Interviewer: What surface does the binder cover?

Designer: A loop and two helical stretches of a bacterial DUF2971 domain-containing protein, where charged and hydrophobic side chains mingle. All structures and binding effects here are computed, not measured.

Interviewer: The target sequence is: MNYDETEWKKRYAERSDIGTQIVHLTREREGLGDSIDVLLKILNEKKLEGSTTESGFIVGSRRAVCFQDTPIISLCQNVYYEQTLRKQNNKTKVRYLPIGIAFQKGYAFKKGARPVIYDKTEDAKRYLPEDQWWRIVNFDLENAHRIIDWTHEREWRAPDYFGFSLSETLVVLSNTSAYRAFLKRVKAVDNGLLEKLSGIVVLQGIFR

The starting minibinder, 80 residues long, is: SISLAELDRIGRDFIRNLARDDPATRRRLMRVLEDFIRRGGSLEELKRRFLRAVGNKRSYRFMIRLFIFKLKREEERRNQ

Predicted structure:
Amino acid sequence: MNYDETEWKKRYAERSDIGTQIVHLTREREGLGDSIDVLLKILNEKKLEGSTTESGFIVGSRRAVCFQDTPIISLCQNVYYEQTLRKQNNKTKVRYLPIGIAFQKGYAFKKGARPVIYDKTEDAKRYLPEDQWWRIVNFDLENAHRIIDWTHEREWRAPDYFGFSLSETLVVLSNTSAYRAFLKRVKAVDNGLLEKLSGIVVLQGIFR
Amino acid sequence: SISLAELDRIGRDFIRNLARDDPATRRRLMRVLEDFIRRGGSLEELKRRFLRAVGNKRSYRFMIRLFIFKLKREEERRNQ
Repeated sequence: MNYDETEWKKRYAERSDIGTQIVHLTREREGLGDSIDVLLKILNEKKLEGSTTESGFIVGSRRAVCFQDTPIISLCQNVYYEQTLRKQNNKTKVRYLPIGIAFQKGYAFKKGARPVIYDKTEDAKRYLPEDQWWRIVNFDLENAHRIIDWTHEREWRAPDYFGFSLSETLVVLSNTSAYRAFLKRVKAVDNGLLEKLSGIVVLQGIFR
Repeated sequence: SISLAELDRIGRDFIRNLARDDPATRRRLMRVLEDFIRRGGSLEELKRRFLRAVGNKRSYRFMIRLFIFKLKREEERRNQ
């Protein structure tokens, strides 16, 4: 049973908890710069490099690029909540805000991205060839005192690296300050970059 | 302003992370930084020498321009 792309997008548009895009959020990297600097490096290279580090280890010998299947509206609500906490609690450390890039699921799929497989790692290794082990995310509910469940991350992965066109790339910025920094830095190093992007979303401005 | 000791530390971290998988380029950039720390000069001169050391490698040139831009902004901020 299948359906066409119009029906697929209609089903997604009927719900606020799912979307047609996947997101890769950047983090600052010691020595390279903050999240915006890392974002600019990625946009200049038109490539996301695979990693086994910051989000956990990847099973097998291949690196993988990680994405989240997170609707933009969910990211907007997170920015609003974080900013409300900052105003209410001057002494509490504020968590970092989302900055990154997003792609349509259809585009990402054609470039090799896939939803991860949630299963006990040992079981998944038995039915997956070794060159597909990068898709495995450990999932084990057998012991109530040692629950392993990462399904809330709604993760997608691409093996090795993820090459992309700027025309398919939606830039996600957390707030006006990040947006101004992004524009100023792009202008300083590659003013033509802006015209090539699919778009820019500033999360703070979307969610009142 | 940014001290030479601070610039040396920040610059080494930048170079190691920029050219992690490219030892030849990493060594050339380190030599430029080391000479700059000994002799001094402007951040604009450091930028030009870094760019020469990486040649036409677009990604390195982009990140070098960004690195120097941010250093100049920080120096301007501190000179208030």

The first design changes E to R at position 34, in binder helix 2, and F to V at 62, in helix 4. E34 has no lasting target contact, while F62 rests against target L40, N44 and V189. Is the binder weaker or stronger?

Designer: Neither, by prediction, so the start remains the parent sequence, the best so far. V62 keeps only target N44. Elsewhere, binder S59, M63 and K70 gain contacts and N17 loses a hydrogen bond, so gains may offset losses.

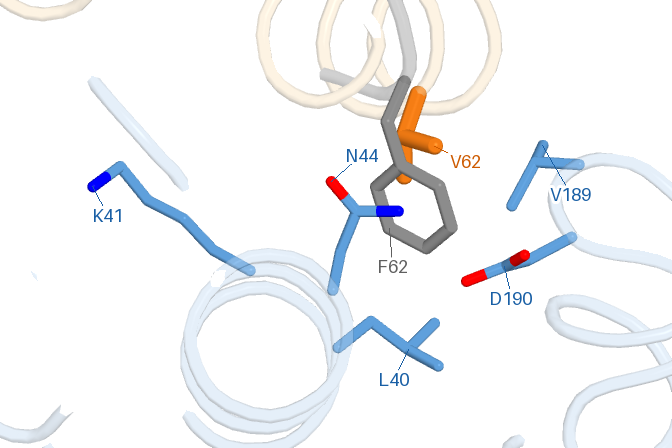
F to V at position 62, old side chain gray and new orange, with target L40, N44 and V189 in blue. The close-ups each come from a single predicted structure, whose polar contacts are dashed; some don't hold up in repeat predictions, and the text doesn't count them.

Interviewer: Binder D13, in helix 1, lies near target E30. K70, in helix 4, forms a salt bridge with target D37, close to R185. What are D to H at position 13 and K to D at 70 likely to do to binding?

Designer: Likely diminish it. No reliable pose emerges. Aspartate at 70 could repel target D37, but the two mutations' effects can't be separated.

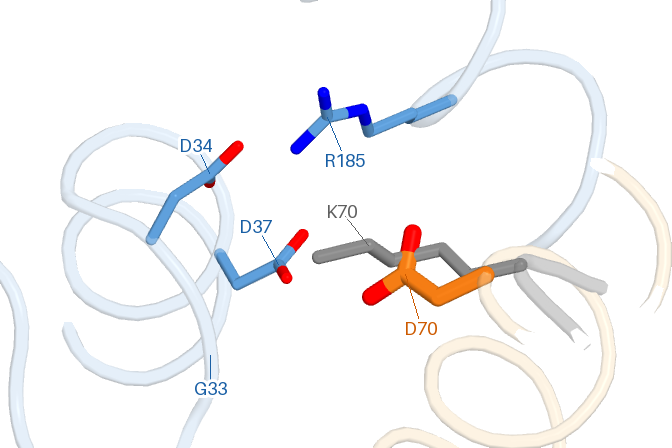
K to D at position 70, with target D34, D37 and R185.

Interviewer: Does K to Y at position 70 alone, replacing that same partner of target D37, favour binding or disfavour it?

Designer: It strongly disfavours predicted binding, and the binder's placement becomes uncertain. Tyrosine, like aspartate, lacks the positive charge that probably suits this acidic spot.

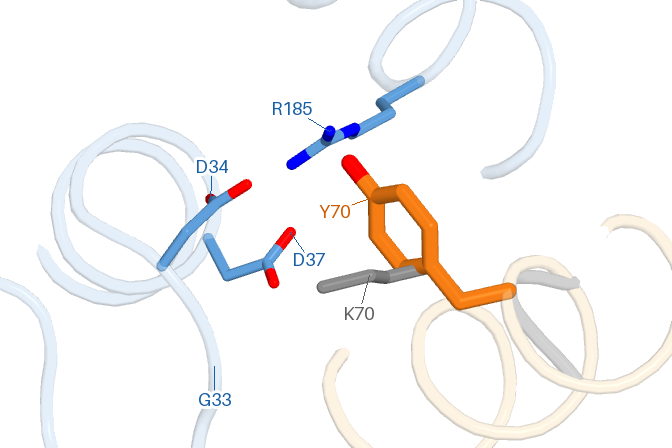
K to Y at position 70, overlaid on the parent's pose, with target D34, D37 and R185.

Interviewer: Back to the phenylalanine against target L40, N44 and V189. Weaker or stronger: the binder with F to H at position 62?

Designer: Far weaker, by prediction, with no dependable pose. Valine was tolerated in the first design, so histidine's polarity may matter more than the loss of size.

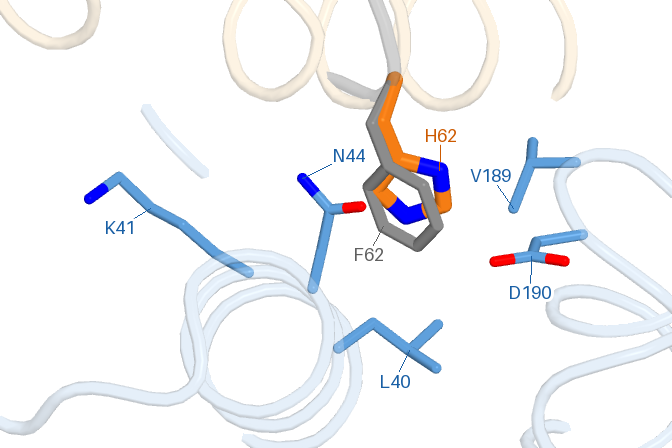
F to H at position 62, overlaid on the parent's pose, with target L40, N44 and V189.

Interviewer: In binder helix 4, S59 hydrogen-bonds to target E45, and L66 nestles against target D37, L40 and R185. What are S to H at position 59 and L to K at 66 likely to do?

Designer: Likely diminish binding greatly. The new contacts are unresolved. Lysine may bury a charge against target L40, and histidine may not fit where serine does.

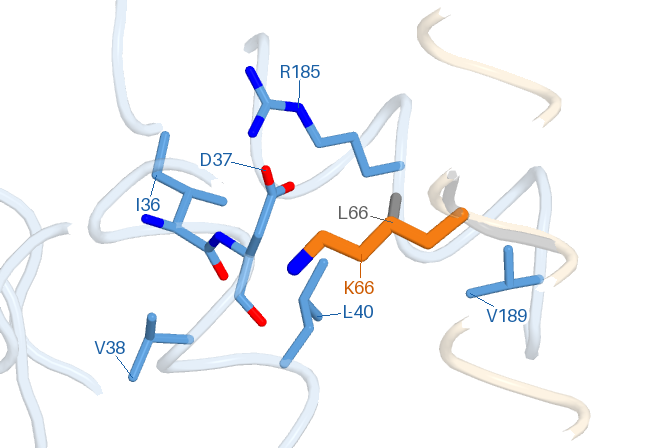
L to K at position 66, overlaid on the parent's pose, with target D37, L40 and R185.

Interviewer: On the same helix, R58 grazes target N44, and R73 sits near target K184. Do R to N at position 58 and R to E at 73 favour binding or disfavour it?

Designer: They strongly favour it in the prediction, and both enter the parent sequence. N58 hydrogen-bonds to target N44, E73 forms a salt bridge with target K184, and binder K70 now leans on target R185. Turning repulsion into attraction plausibly helps, as may the hydrogen bond, though neither mutation is isolated.

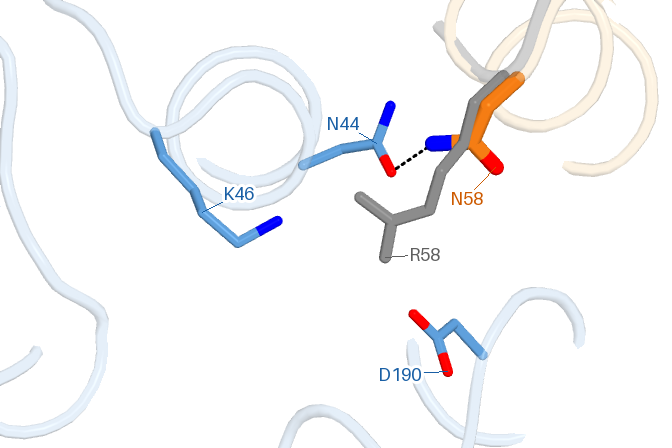
R to N at position 58, with target N44, K46 and D190.

Interviewer: Binder F62 now touches target L40, N44, V189 and D190, while L66 touches target D37, L40, R185 and V189. Weaker or stronger with F to M at position 62 and L to E at 66?

Designer: Predicted to be far weaker, without a trustworthy pose. Glutamate would bring negative charge beside target D37 and the hydrophobic L40, a plausible cost, although methionine may contribute too.

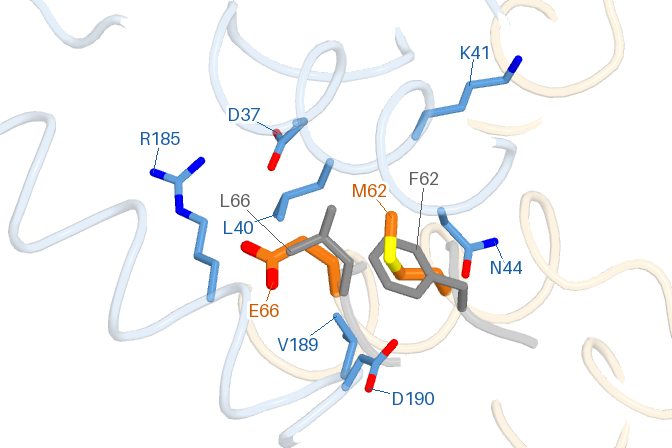
F to M at position 62 and L to E at 66, with target D37, L40, N44 and V189.

Interviewer: Binder F69, also in helix 4, lies across target K184, R185 and A188. What's F to H at position 69 likely to do, together with F to V at 62, beside target L40?

Designer: Likely diminish binding sharply. H69 keeps only target A188, V62 loses target L40 and D190, and binder K70 slips off target R185, though M63 gains target L32. Valine's earlier tolerance casts suspicion on histidine, but that was in a different background.

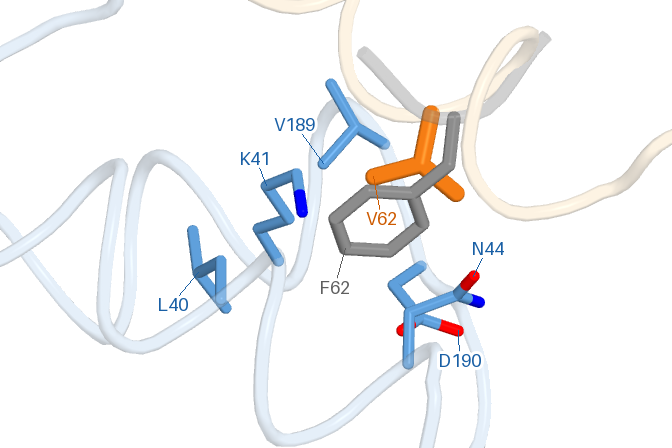
F to V at position 62, with target L40, N44 and V189.

Interviewer: Binder N17, in helix 1, meets the target loop at G31 and L32, and M63, in helix 4, meets target K41. Do N to E at position 17 and M to S at 63 favour binding or disfavour it?

Designer: They're predicted to disfavour it. E17 keeps those loop contacts and adds a salt bridge to target R29, but S63 scarcely reaches target K41. The lost packing may outweigh the new charge pair.

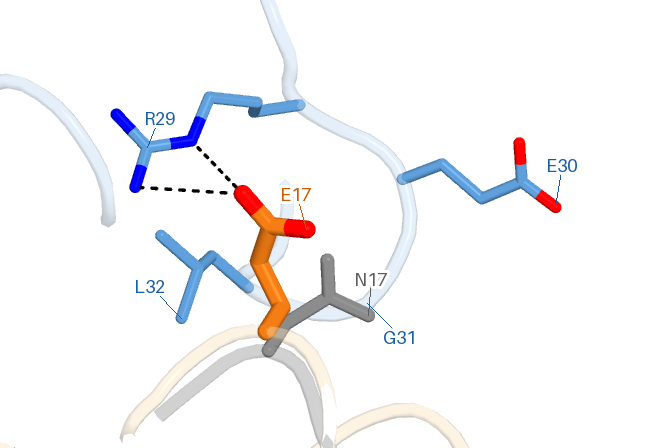
N to E at position 17, with target R29, G31 and L32.

Interviewer: Binder D13 hydrogen-bonds to the backbone of target G31 and sits near target E30. Weaker or stronger with D to A at position 13?

Designer: Far stronger, by prediction, so it joins the parent sequence. A13 only brushes target G31, and binder N17 loses its contact there. Removing repulsion from target E30 seems worth more than the hydrogen bond, and alanine also suits a helix.

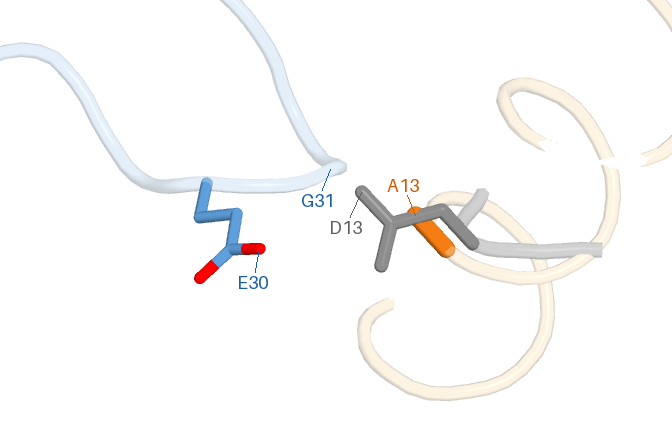
D to A at position 13, with target E30 and G31.

Interviewer: Binder S59 still bonds to target E45, and L66 sits among target D37, L40, R185 and V189. What are S to D at position 59 and L to F at 66 likely to do?

Designer: Likely diminish binding severely. No convincing arrangement appears. Aspartate could repel target E45, and phenylalanine, though hydrophobic, may be too bulky for leucine's place.

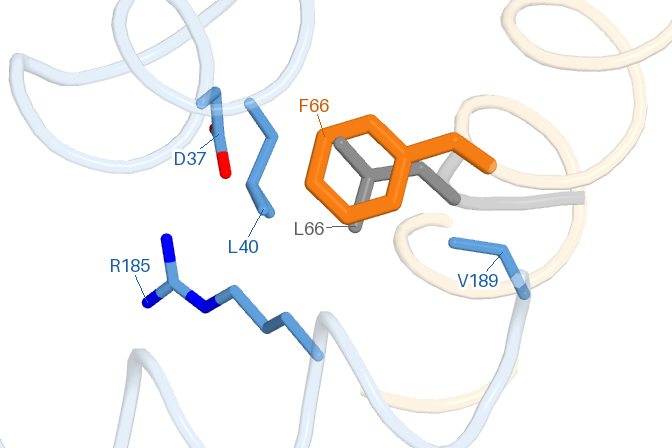
L to F at position 66, with target D37, L40, R185 and V189.

Interviewer: Binder N17 now hydrogen-bonds to the backbone of target E30 and touches L32, while F69 covers target K184, R185 and A188. Do N to H at position 17 and F to I at 69 favour binding or disfavour it?

Designer: They heavily disfavour modelled binding, leaving the pose in doubt. Histidine might disrupt the backbone bond, and isoleucine may cover less surface than the flat ring.

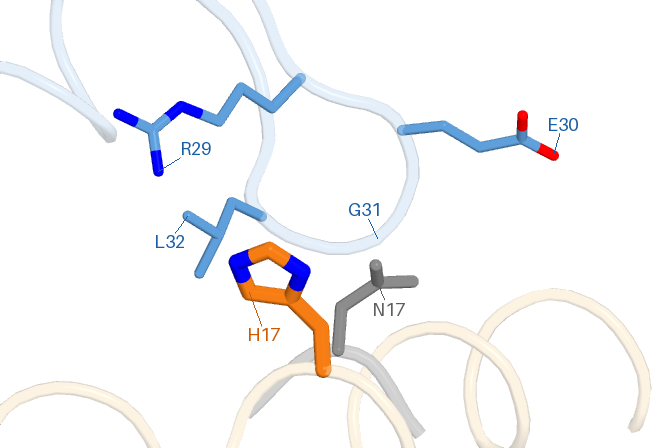
N to H at position 17, with target E30, G31 and L32.

Interviewer: Weaker or stronger with only N to K at position 17, replacing that partner of the target's E30 backbone?

Designer: Much weaker, in the prediction. K17 touches target G31 and L32 but lacks the hydrogen bond, and binder R65 loses its own to the backbone of target V189. Asparagine's short, neutral amide probably fits this loop better.

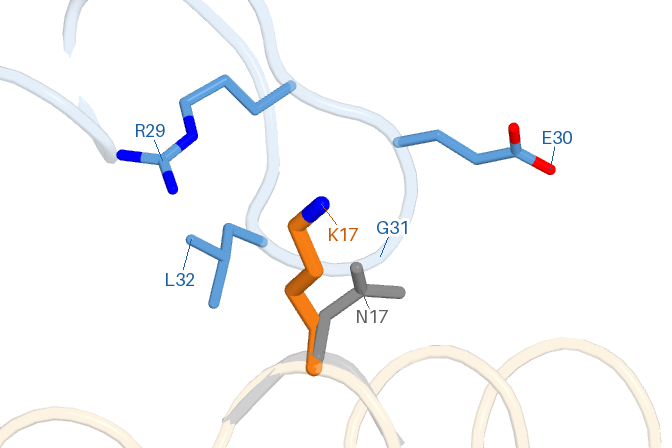
N to K at position 17, with target R29, E30, G31 and L32.

Interviewer: Binder E73 pairs with target K184. What's E to D at position 73 likely to do to binding?

Designer: Likely nothing much, so the parent sequence keeps glutamate. D73 makes the same salt bridge, suggesting that charge matters more than length here.

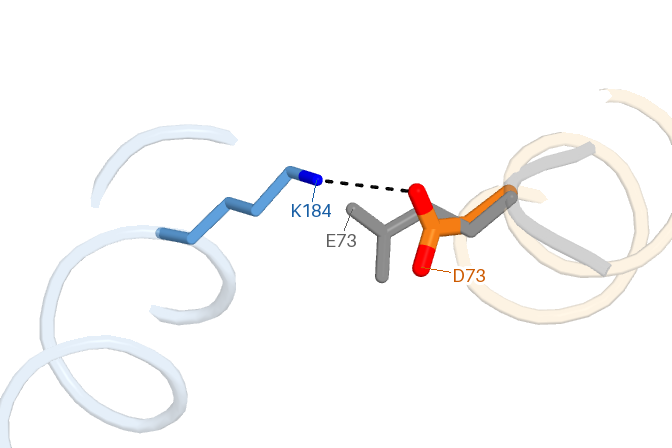
E to D at position 73, with target K184.

Interviewer: Binder F62 contacts target L40, N44, V189 and D190, and M63 contacts target K41. Do F to N at position 62 and M to D at 63 favour binding or disfavour it?

Designer: They're expected to disfavour it greatly, and the binder can't be placed reliably. Losing two neighbouring hydrophobic side chains probably costs more than aspartate could gain near target K41.

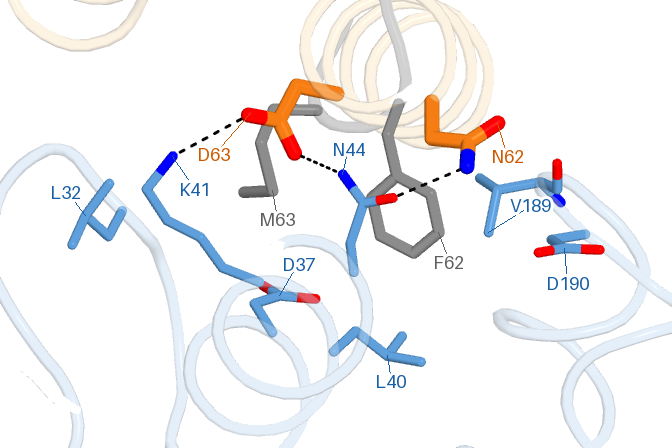
F to N at position 62 and M to D at 63, with target L40, K41, N44 and V189.

Interviewer: Which design is best overall?

Designer: The one with D to A at position 13, R to N at 58 and R to E at 73, predicted to bind far better than the start: SISLAELDRIGRAFIRNLARDDPATRRRLMRVLEDFIRRGGSLEELKRRFLRAVGNKNSYRFMIRLFIFKLKEEEERRNQ

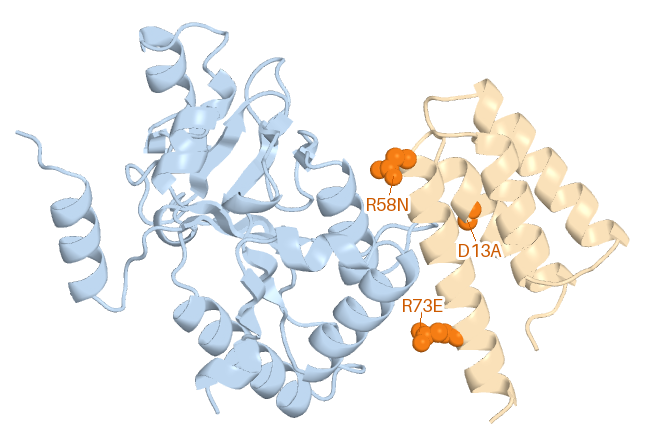
The final complex, target pale blue and binder pale orange, with side chains that differ from the start as orange spheres.

Interviewer: What does this target want from a binder?

Designer: The predictions favour a hydrophobic face on binder helix 4, with F62 and L66 against target L40 and V189, M63 against K41, and F69 across K184, R185 and A188. Around it, they favour a positive residue at binder position 70 for target D34 and D37, either acid at 73 for target K184, and small, neutral hydrogen-bonding side chains at 17, 58 and 59. Alanine suits position 13.

They disfavour an acid at 13 facing target E30, lysine at 17, losing the charge at 70, and polar residues on the hydrophobic face. The preferences at 58, 59, 63, 66 and 69, and for an acid over arginine at 73, rest on paired mutations and are less certain.